Designing an antibody Fv against a phospholipase C/D domain-containing protein

Our target is a phospholipase C/D domain-containing protein from Peptoniphilaceae: MLDILAQTHKLVANNIHQVILKKYGIELNISKLEWGSVAPDVLPYYKLIRHYKDESLNYIVREIISLIYLCRYSDLINAEDSLVIRYLSRKIGIISHYLCDYTCYPHAHRMTFLNDMKSHIKYESDLAEYALIHSFKNLNLDIEKLNIYDDSNRSLNTRVSEYINKIIDDYLEAGSCFENDLNYAFELSKEITCFIIETILDYSEEMQYQFI

Our starting binder, numbered sequentially along VH and along VL: VH: DVQLQESGPSLVKPSQTLSLTCSVTGDAELIYRVSWIRKFPGNRLEYMGYVSKFERPPYNPSLKSRISITRDTSKNQYYLDLNSVTTEDTATYYCANLFAQYWGQGTLVTVSA VL: DIVLTQSPATLSVTPGNSVSLSCRASQSIGKRVHWYQQKSHESPRLLIKYGSTLQSGIPSRFRGRGRGTRFRLSINSVETEDFGMYFCQQSKSRAYTFGGGTKLEIK

This is the structural model for those sequences.
């Protein structure tokens, strides 16, 4: 079973690491991030949770929200190379693995039959070769960014799930190709990672207000 | 690739409001927070504050009665207003993301009659 | 608020010699101190983050150390490009503060 090859997941993880460093001045642990990005293909526990959207989205949304809650008291600006940064990095890697699979052509179209399996493996191998020369670009999607302080009546669980689905729907409308697979995988993973980081930073700022 | 650039008047009279703009060009998605820092003629640096999502902005306590930092995300611009200036507010003003190390080039503002 | 006191105010050195710059905090700040270099007509440049973490592109002759209230920036074998202002900055409080600076100049 191969979803996206390990080297492609690590490449996306490395680009996320750079965005978080450039945007927030926070250095995630690159070893934990890379390990998390490939762990779902090798560990037995994650093999029970299939990497297709219909089977795993609820799990991933819960992991995103749980990570925010678990880390909400952390001072990420002053937490360089801490246990919390290592944990956050590993979990973000795992989350990014599933999100990347949601915008990969074979997974988006559920290529799971035996004849499709040979095409699936071929596609992911060719995608990995293409990824070596790919330049990741920000997509300027007309989709409102996630905000924990949205005053809608919808739960955070629902809002995160709808956001992920909106990006996947835009990917499906744009059409599958190596460039789109990679750019949407990066865009979705990056936006969810930024949402996690910003929410923890904003929550920590609100808590400091209470004690000043 | 992202760049910050300060703009505004180079001369302000005492008792007036100093108003500066920080414009973000390039990949503005890489900017999370913009802080204002000033450098006095004696080479002393002073952190002024940054824009916050909360009603209690995290300003330098010595400036909090005179300062306002705001933003317009649609224009990728951040604003500094400093009220009731005196000659002691003469400084080079920088906008920056301190931890990600994006700094503007700075703009000298002189306060004199 | 947290006051950072840098000493000396001016340090004259012949290139090739080593120097040590001091930063003292008015209260314990752990390792939440950062060191900047500012040359004439340039914006400040981060050298050392979090007390001792050397930033990418900064020569290994720069070294930060200290914890609590006393911090030092060392420059082994000063080069002509190293002359300028050096500032420490604390991030324990959201009301960040800078030290008064040390001017490193040619002897």
């Amino acid at each position: 079973m191969l979803d996206i090859l390990a080297q492609t997941h690590k490449l996306v993880a490395n680009n996320i690491h750079q965005v978080i460093l450039k945007k927030y001045g926070i250095e995630l642990n690159i070893s934990k991030l890379e390990w998390g990005s490939v762990a779902p293909d090798v560990l037995p526990y994650y093999k029970l949770i299939r990497h297709y959207k219909d089977e795993s989205l609820n799990y991933i949304v819960r992991e995103i929200i749980s990570l925010i809650y678990l880390c909400r008291y952390s001072d990420l600006i002053n937490a360089e190379d801490s246990l919390v940064i290592r944990y956050l990095s590993r979990k973000i890697g795992i989350i990014s693995h599933y999100l990347c699979d949601y915008t990969c052509y074979p997974h988006a179209h559920r290529m799971t039959f035996l004849n499709d399996m040979k095409s699936h493996i071929k596609y992911e191998s060719d995608l990995a070769e293409y990824a070596l020369i790919h330049s990741f670009k920000n997509l300027n999607l007309d989709i409102e960014k996630l905000n924990i302080y949205d005053d809608s009546n919808r739960s955070l669980n629902t809002r995160v799930s709808e956001y992920i689905n909106k990006i996947i729907d835009d990917y499906l409308e744009a059409g599958s190709c190596f460039e789109n697979d990679l750019n949407y995988a990066f865009e979705l993973s990056k936006e969810i990672t930024c949402f996690i980081i910003e929410t923890i930073l904003d929550y920590s700022e609100e808590m400091q207000y209470q004690f000043i | 690739d992202v760049q910050l650039q300060e703009s505004g008047p180079s001369l302000v009279k005492p008792s007036q409001t100093l108003s500066l703009t920080c414009s973000v060009t390039g990949d503005a998605e890489l900017i999370y927070r913009v802080s204002w820092i000033r450098k006095f003629p004696g080479n002393r640096l002073e952190y002024m504050g940054y824009v916050s999502k909360f009603e209690r902005p995290p300003y330098n306590p010595s400036l909090k009665s005179r300062i306002s930092i705001t933003r317009d995300t649609s224009k990728n611009q951040y604003y500094l207003d400093l009220n009731s200036v005196t000659t002691e507010d003469t400084a080079t003003y920088y906008c920056a993301n301190l931890f990600a190390q994006y700094w503007g080039q700075g703009t000298l503002v002189t306060v004199s009659a | 608020d947290i006051v950072l006191t840098q000493s000396p105010a001016t340090l004259s050195v012949t290139p090739g010699n080593s120097v040590s710059l001091s930063c003292r905090a008015s209260q314990s700040i752990g390792k939440r101190v950062h060191w900047y270099q500012q040359k004439s007509h340039e914006s400040p440049r981060l050298l050392i983050k979090y007390g001792s973490t050397l930033q990418s592109g900064i020569p290994s002759r720069f070294r930060g150390r200290g914890r609590g209230t006393r911090f030092r920036l060392s420059i082994n074998s000063v080069e002509t490009e190293d002359f300028g202002m050096y500032f420490c900055q604390q991030s324990k409080s959201r009301a960040y503060t800078f030290g008064g600076g040390t001017k490193l100049e040619i002897k």

Every structure and outcome here is a computational prediction about the interface, and none is measured.

Round 1. We begin with VH p.Arg56Lys and VL p.Arg94Tyr. Both arginines touch target Tyr209, and VL Arg94 also makes a salt bridge to target Glu205 and a hydrogen bond to Gln208. The predicted effect on binding is strongly negative. No reliable complex emerges. Losing the salt bridge may matter, but we cannot separate the two edits.

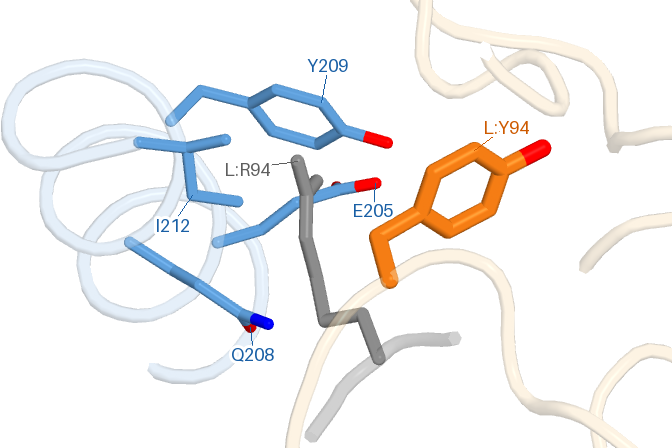
VL p.Arg94Tyr, with the old side chain gray, the new one orange, and target Glu205, Gln208 and Tyr209 blue. These views use one predicted model apiece and draw its polar contacts as dashes; the text follows the consensus of the predictions, so the two can differ.

Round 2. Next come VH p.Glu55Pro and VL p.Ser91Asn. The glutamate has no lasting contact, while the serine hydrogen-bonds to target Asn78. These edits leave a weaker predicted binder. VL Asn91 only grazes target Ile77 and Asn78. Although VL Arg32 gains a bond to Asn78, the small serine may fit this spot better.

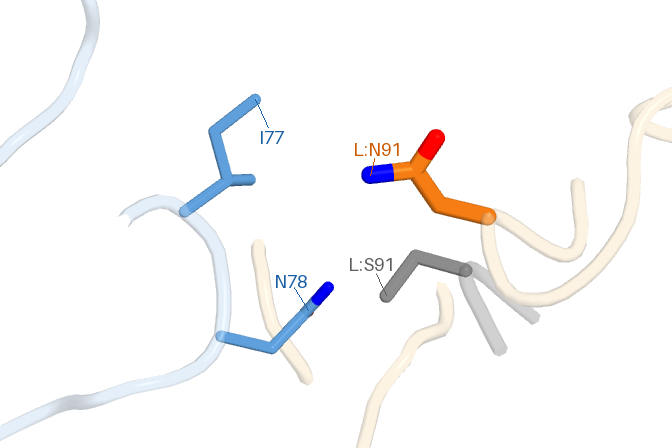
VL p.Ser91Asn beside target Ile77 and Asn78.

Round 3. We try VH p.Tyr32Leu, p.Tyr50Asp and p.Phe99Val. VH Tyr32, in CDR-H1, lies against target Lys23, Tyr24, Glu198 and Leu201 and hydrogen-bonds to Asp202. VH Tyr50 bonds to target Glu205, and VH Phe99 rests on target Ile77. Once these edits are made, the modelled interaction is severely undermined. The binder's placement becomes uncertain, perhaps because aromatic surface disappears and an acid replaces the partner of a glutamate.

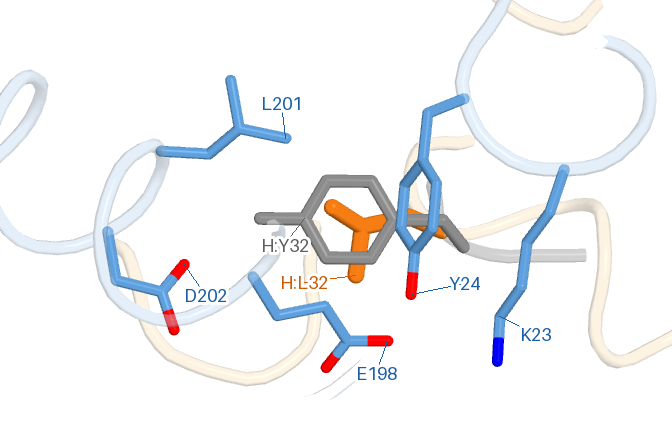
VH p.Tyr32Leu, overlaid on the earlier pose, with target Lys23, Tyr24 and Asp202.

Round 4. Now take VH p.Leu30Ile and VL p.Ser91His. The leucine leans on target Lys22, and the serine bonds to target Asn78. Against the running best, this pair likely loses on predicted binding. The isoleucine only brushes target Lys22 and Lys23, and the histidine finds no steady partner. Either loss could contribute.

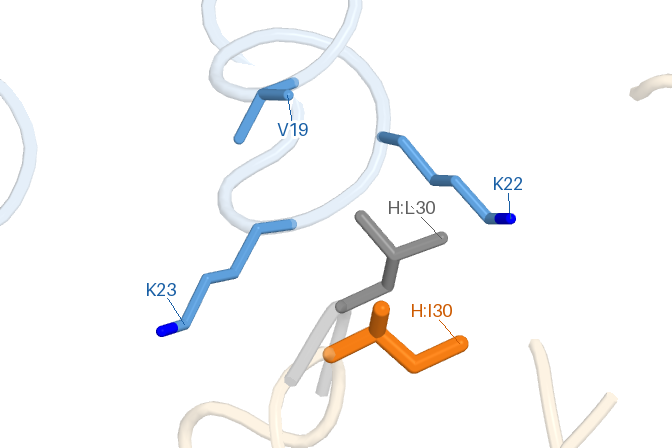
VH p.Leu30Ile near target Val19, Lys22 and Lys23.

Round 5. Here we combine VH p.Tyr32Phe, VH p.Arg33Asn and VL p.Arg94Lys. The tyrosine bonds to target Asp202, VH Arg33 pairs with target Asp202 and Glu205, and VL Arg94 shares that glutamate. For binding, the combination is predicted to be highly detrimental. We get no dependable structure, but removing a hydroxyl and a positive charge plausibly leaves these acids poorly partnered.

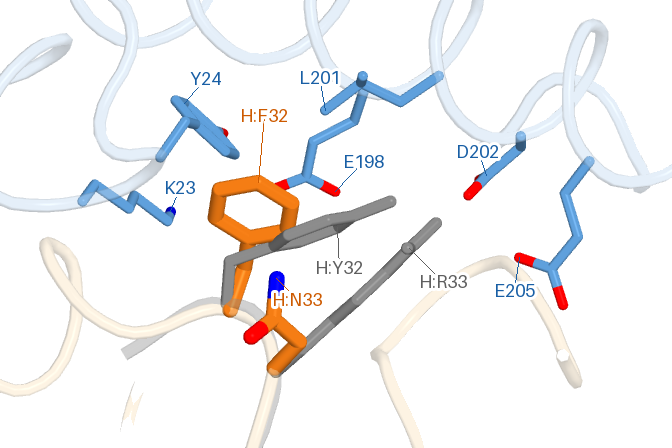
VH p.Tyr32Phe and p.Arg33Asn, overlaid on the earlier pose, with target Tyr24, Asp202 and Glu205.

Round 6. The edits are VH p.Lys53Thr and p.Ala100Phe. The lysine forms a salt bridge with target Asp202, and the alanine touches target Lys22. Predicted affinity decreases relative to the running best. The threonine hydrogen-bonds to target Tyr149 instead, the phenylalanine makes no stable contact, and VH Tyr102 loses its bond to the target Lys22 backbone. The new ring may be too bulky here.

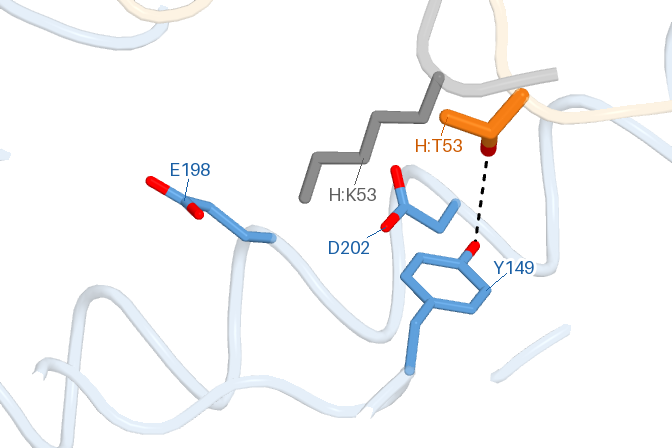
VH p.Lys53Thr with target Tyr149, Glu198 and Asp202.

Round 7. Consider VH p.Ile31Trp and p.Phe99Pro. The isoleucine skims target Lys23, and the phenylalanine, in CDR-H3, meets target Ile77. The computed effect on binding is sharply negative. No convincing placement is found. Tryptophan might crowd its loop, or proline might bend CDR-H3 out of shape.

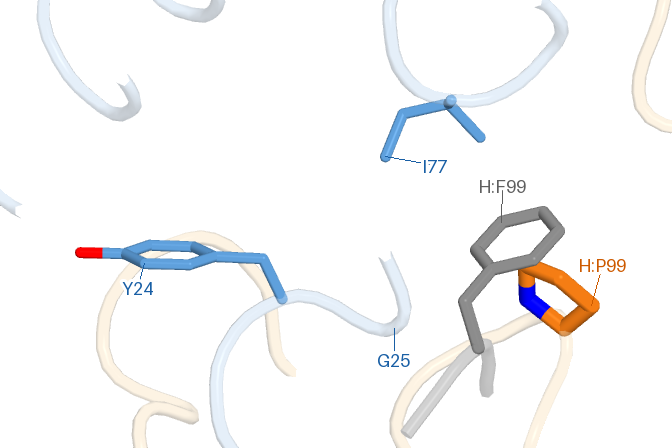
VH p.Phe99Pro, overlaid on the earlier pose, with target Tyr24, Gly25 and Ile77.

Round 8. We make VH p.Ile31Val, p.Arg33Pro and p.Phe54Gln. The isoleucine hardly reaches the target, the arginine pairs with target Asp202 and Glu205, and the phenylalanine covers both acids plus Glu206 and Tyr209. This leaves a far weaker predicted binder. Its position is unresolved, so we can only suspect the lost charge, the lost ring or proline's stiff backbone.

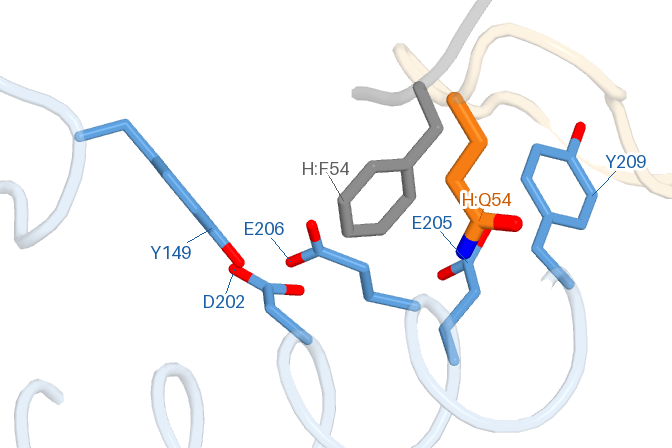
VH p.Phe54Gln, overlaid on the earlier pose, with target Asp202, Glu205, Glu206 and Tyr209.

Round 9. Next are VH p.Leu30Val, p.Phe54Arg and p.Phe99Leu. The old residues touch target Lys22, the acidic helix around Asp202, and Ile77, respectively. With these edits, the predicted interaction is greatly undermined. The binder shifts: the valine keeps target Lys22, the arginine pairs with Glu206, and the leucine meets Gly25. VH Tyr50, Lys53 and Tyr102 all lose polar contacts, which may outweigh the new salt bridge.

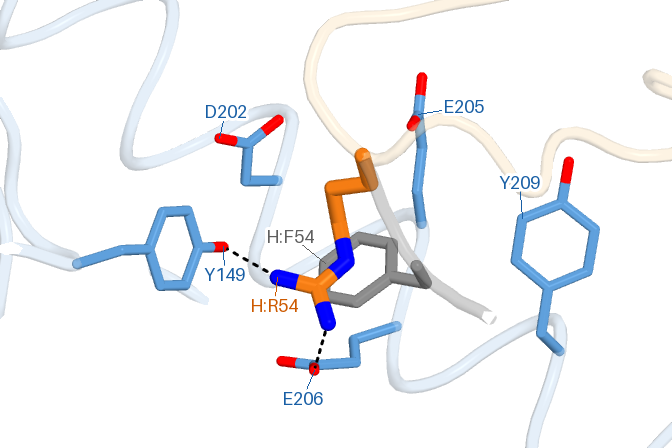
VH p.Phe54Arg with target Tyr149, Asp202 and Glu206.

Round 10. We turn to VH p.Tyr32Val and p.Arg33Tyr. These CDR-H1 neighbours together span the target from Lys23 and Tyr24 to Asp202 and Glu205. Against the running best, still the starting design, the pair is predicted to lose heavily. No trustworthy complex forms. Valine probably lacks the ring's reach, and tyrosine cannot supply arginine's charge.

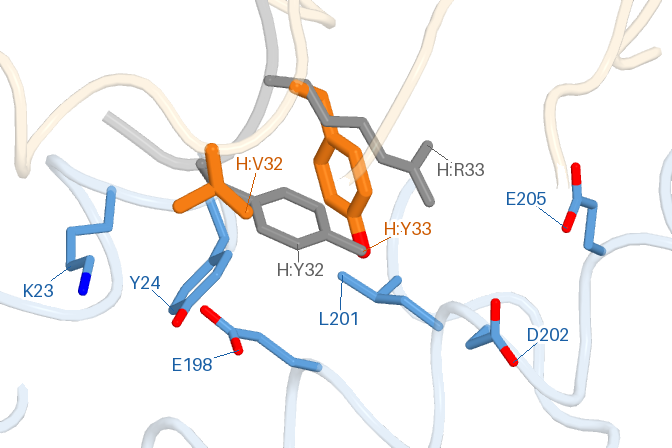
VH p.Tyr32Val and p.Arg33Tyr with target Lys23, Tyr24, Asp202 and Glu205.

Round 11. In CDR-H2 we try VH p.Phe54Arg and p.Pro58Arg. The phenylalanine lies on the target's acidic helix, and the proline just reaches target Tyr209. For predicted binding, the pair is beneficial, and it becomes the running best. The binder shifts, and VH Arg54 pairs with target Glu198 and bonds to the Leu146 backbone. VH Arg58 has no steady partner, and VH Lys53 loses its salt bridge. Positive charge plausibly suits this acidic surface, though round 9 shows that VH Arg54 does not guarantee a gain.

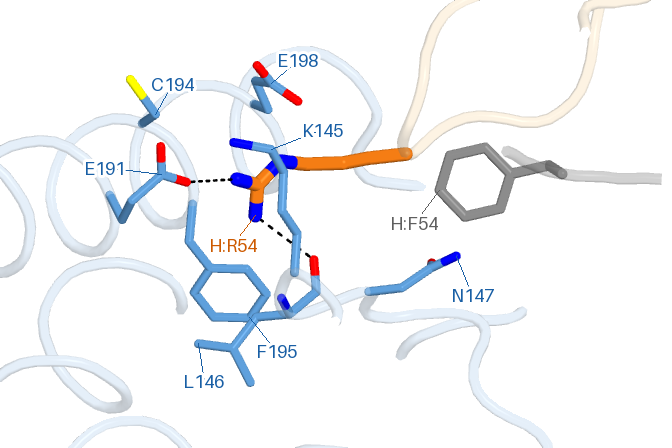
VH p.Phe54Arg, with the old binder overlaid on the new pose, near target Leu146 and Glu198.

Round 12. To that design we add VH p.Tyr32Phe, p.Arg33Thr and p.Asn97Tyr. The tyrosine still lies against target Lys23, Tyr24, Glu198 and Leu201, the arginine now only grazes Leu201 and Asp202, and the asparagine bonds to the Lys23 backbone. Expected affinity falls far below the running best. With no reliable structure, the cause stays open; a bulky tyrosine replacing that small hydrogen-bonding residue is one candidate.

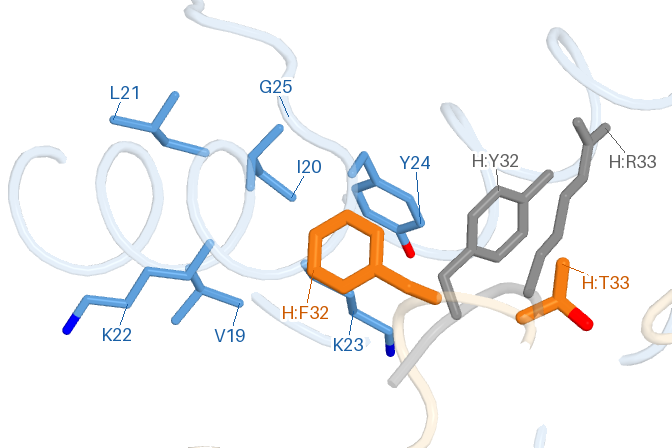
VH p.Tyr32Phe and p.Arg33Thr, overlaid on the earlier pose, with target Val19 through Gly25.

Round 13. Now come VH p.Leu30Ala and p.Lys53Thr. In the running best, the leucine lightly touches target Lys22 and Lys23, and the lysine skims target Lys145. The modelled effect on binding is strongly negative. The alanine contacts target Lys22, and the threonine brushes Glu198. The binder moves, VH Asp27 trades target Asn138 for Lys22, and VH Ala100 and Tyr102 lose contacts with target Lys23 and Lys22. Perhaps the leucine helps position the loops.

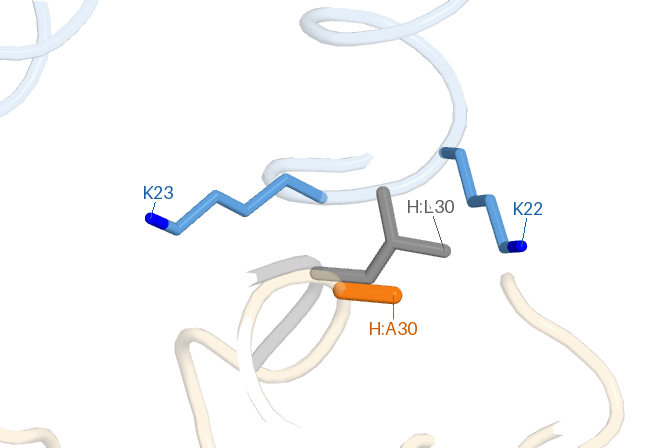
VH p.Leu30Ala beside target Lys22 and Lys23.

Round 14. We combine VH p.Lys53Thr, VH p.Phe99Leu and VL p.Arg32Tyr. The lysine skims target Lys145, the phenylalanine rests on Ile77, and the CDR-L1 arginine pairs with Asp75 and touches Asn78. These edits leave a stronger predicted binder, and all carry forward. VH Leu99 nestles against target Tyr24 and Ile77, VL Tyr32 bonds to the target Asn78 backbone, and VL Lys31 gains a salt bridge to target Glu80. VH Thr53 only grazes target Glu198. A closer fit around the Ile77 loop may explain the gain, but no edit is isolated, and both VH edits also appear in losing combinations.

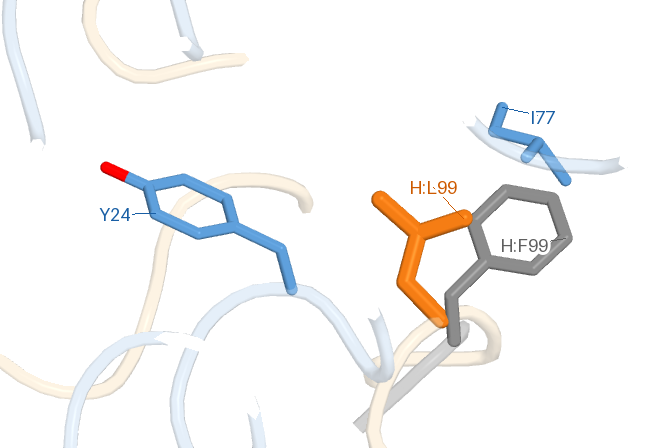
VH p.Phe99Leu with target Tyr24 and Ile77.

Round 15. We try VH p.Tyr32Trp, VH p.Tyr102Arg and VL p.Tyr32His. These tyrosines hydrogen-bond to target Asp202, the Lys22 backbone and the Asn78 backbone, respectively. Once they are replaced, the predicted interaction is badly undermined. The tryptophan keeps the packing without the hydrogen bond, the arginine finds no steady contact, and the histidine still bonds to target Asn78. Salt bridges to target Lys145 and Glu80 also vanish, so several losses probably add up.

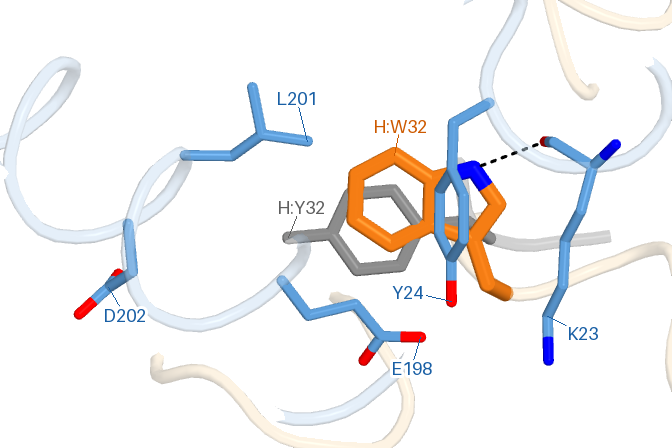
VH p.Tyr32Trp with target Lys23, Tyr24, Glu198, Leu201 and Asp202.

The overall best comes from round 14 and is predicted to bind far better than the start. It carries VH p.Lys53Thr, p.Phe54Arg, p.Pro58Arg and p.Phe99Leu, plus VL p.Arg32Tyr.

Its sequence is: VH: DVQLQESGPSLVKPSQTLSLTCSVTGDAELIYRVSWIRKFPGNRLEYMGYVSTRERPRYNPSLKSRISITRDTSKNQYYLDLNSVTTEDTATYYCANLLAQYWGQGTLVTVSA VL: DIVLTQSPATLSVTPGNSVSLSCRASQSIGKYVHWYQQKSHESPRLLIKYGSTLQSGIPSRFRGRGRGTRFRLSINSVETEDFGMYFCQQSKSRAYTFGGGTKLEIK

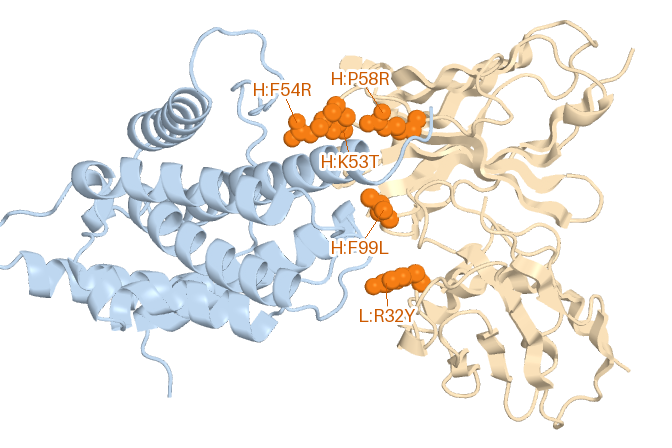
The final complex, with the target pale blue, the binder pale orange and the changed side chains as orange spheres.

So what does this target want? The predictions favor positive charge along its acidic helix, from Glu198 to Glu206, supplied by VH Arg33, Arg54 and Arg56 and VL Arg94. They favor tyrosine at VH 32, combining broad packing with a hydrogen bond to target Asp202, and at VH 50 and 102, bonding to target Glu205 and the Lys22 backbone.

Around target Ile77 and Asn78, the favored design offers hydrophobic VH Leu99 and hydrogen bonds from VL Tyr32 and the small VL Ser91. VH Leu30 and Ala100 sit against target Lys22 and Lys23, while VH Arg58 and nearby framework residues gather around target Phe211.

The predictions disfavor combinations that replace VH Tyr32, VH Arg33, VL Ser91 or VL Arg94, reshape VH Leu30, or put proline at contacting loop positions. Every round changes several residues, so we should read these as preferences among combinations.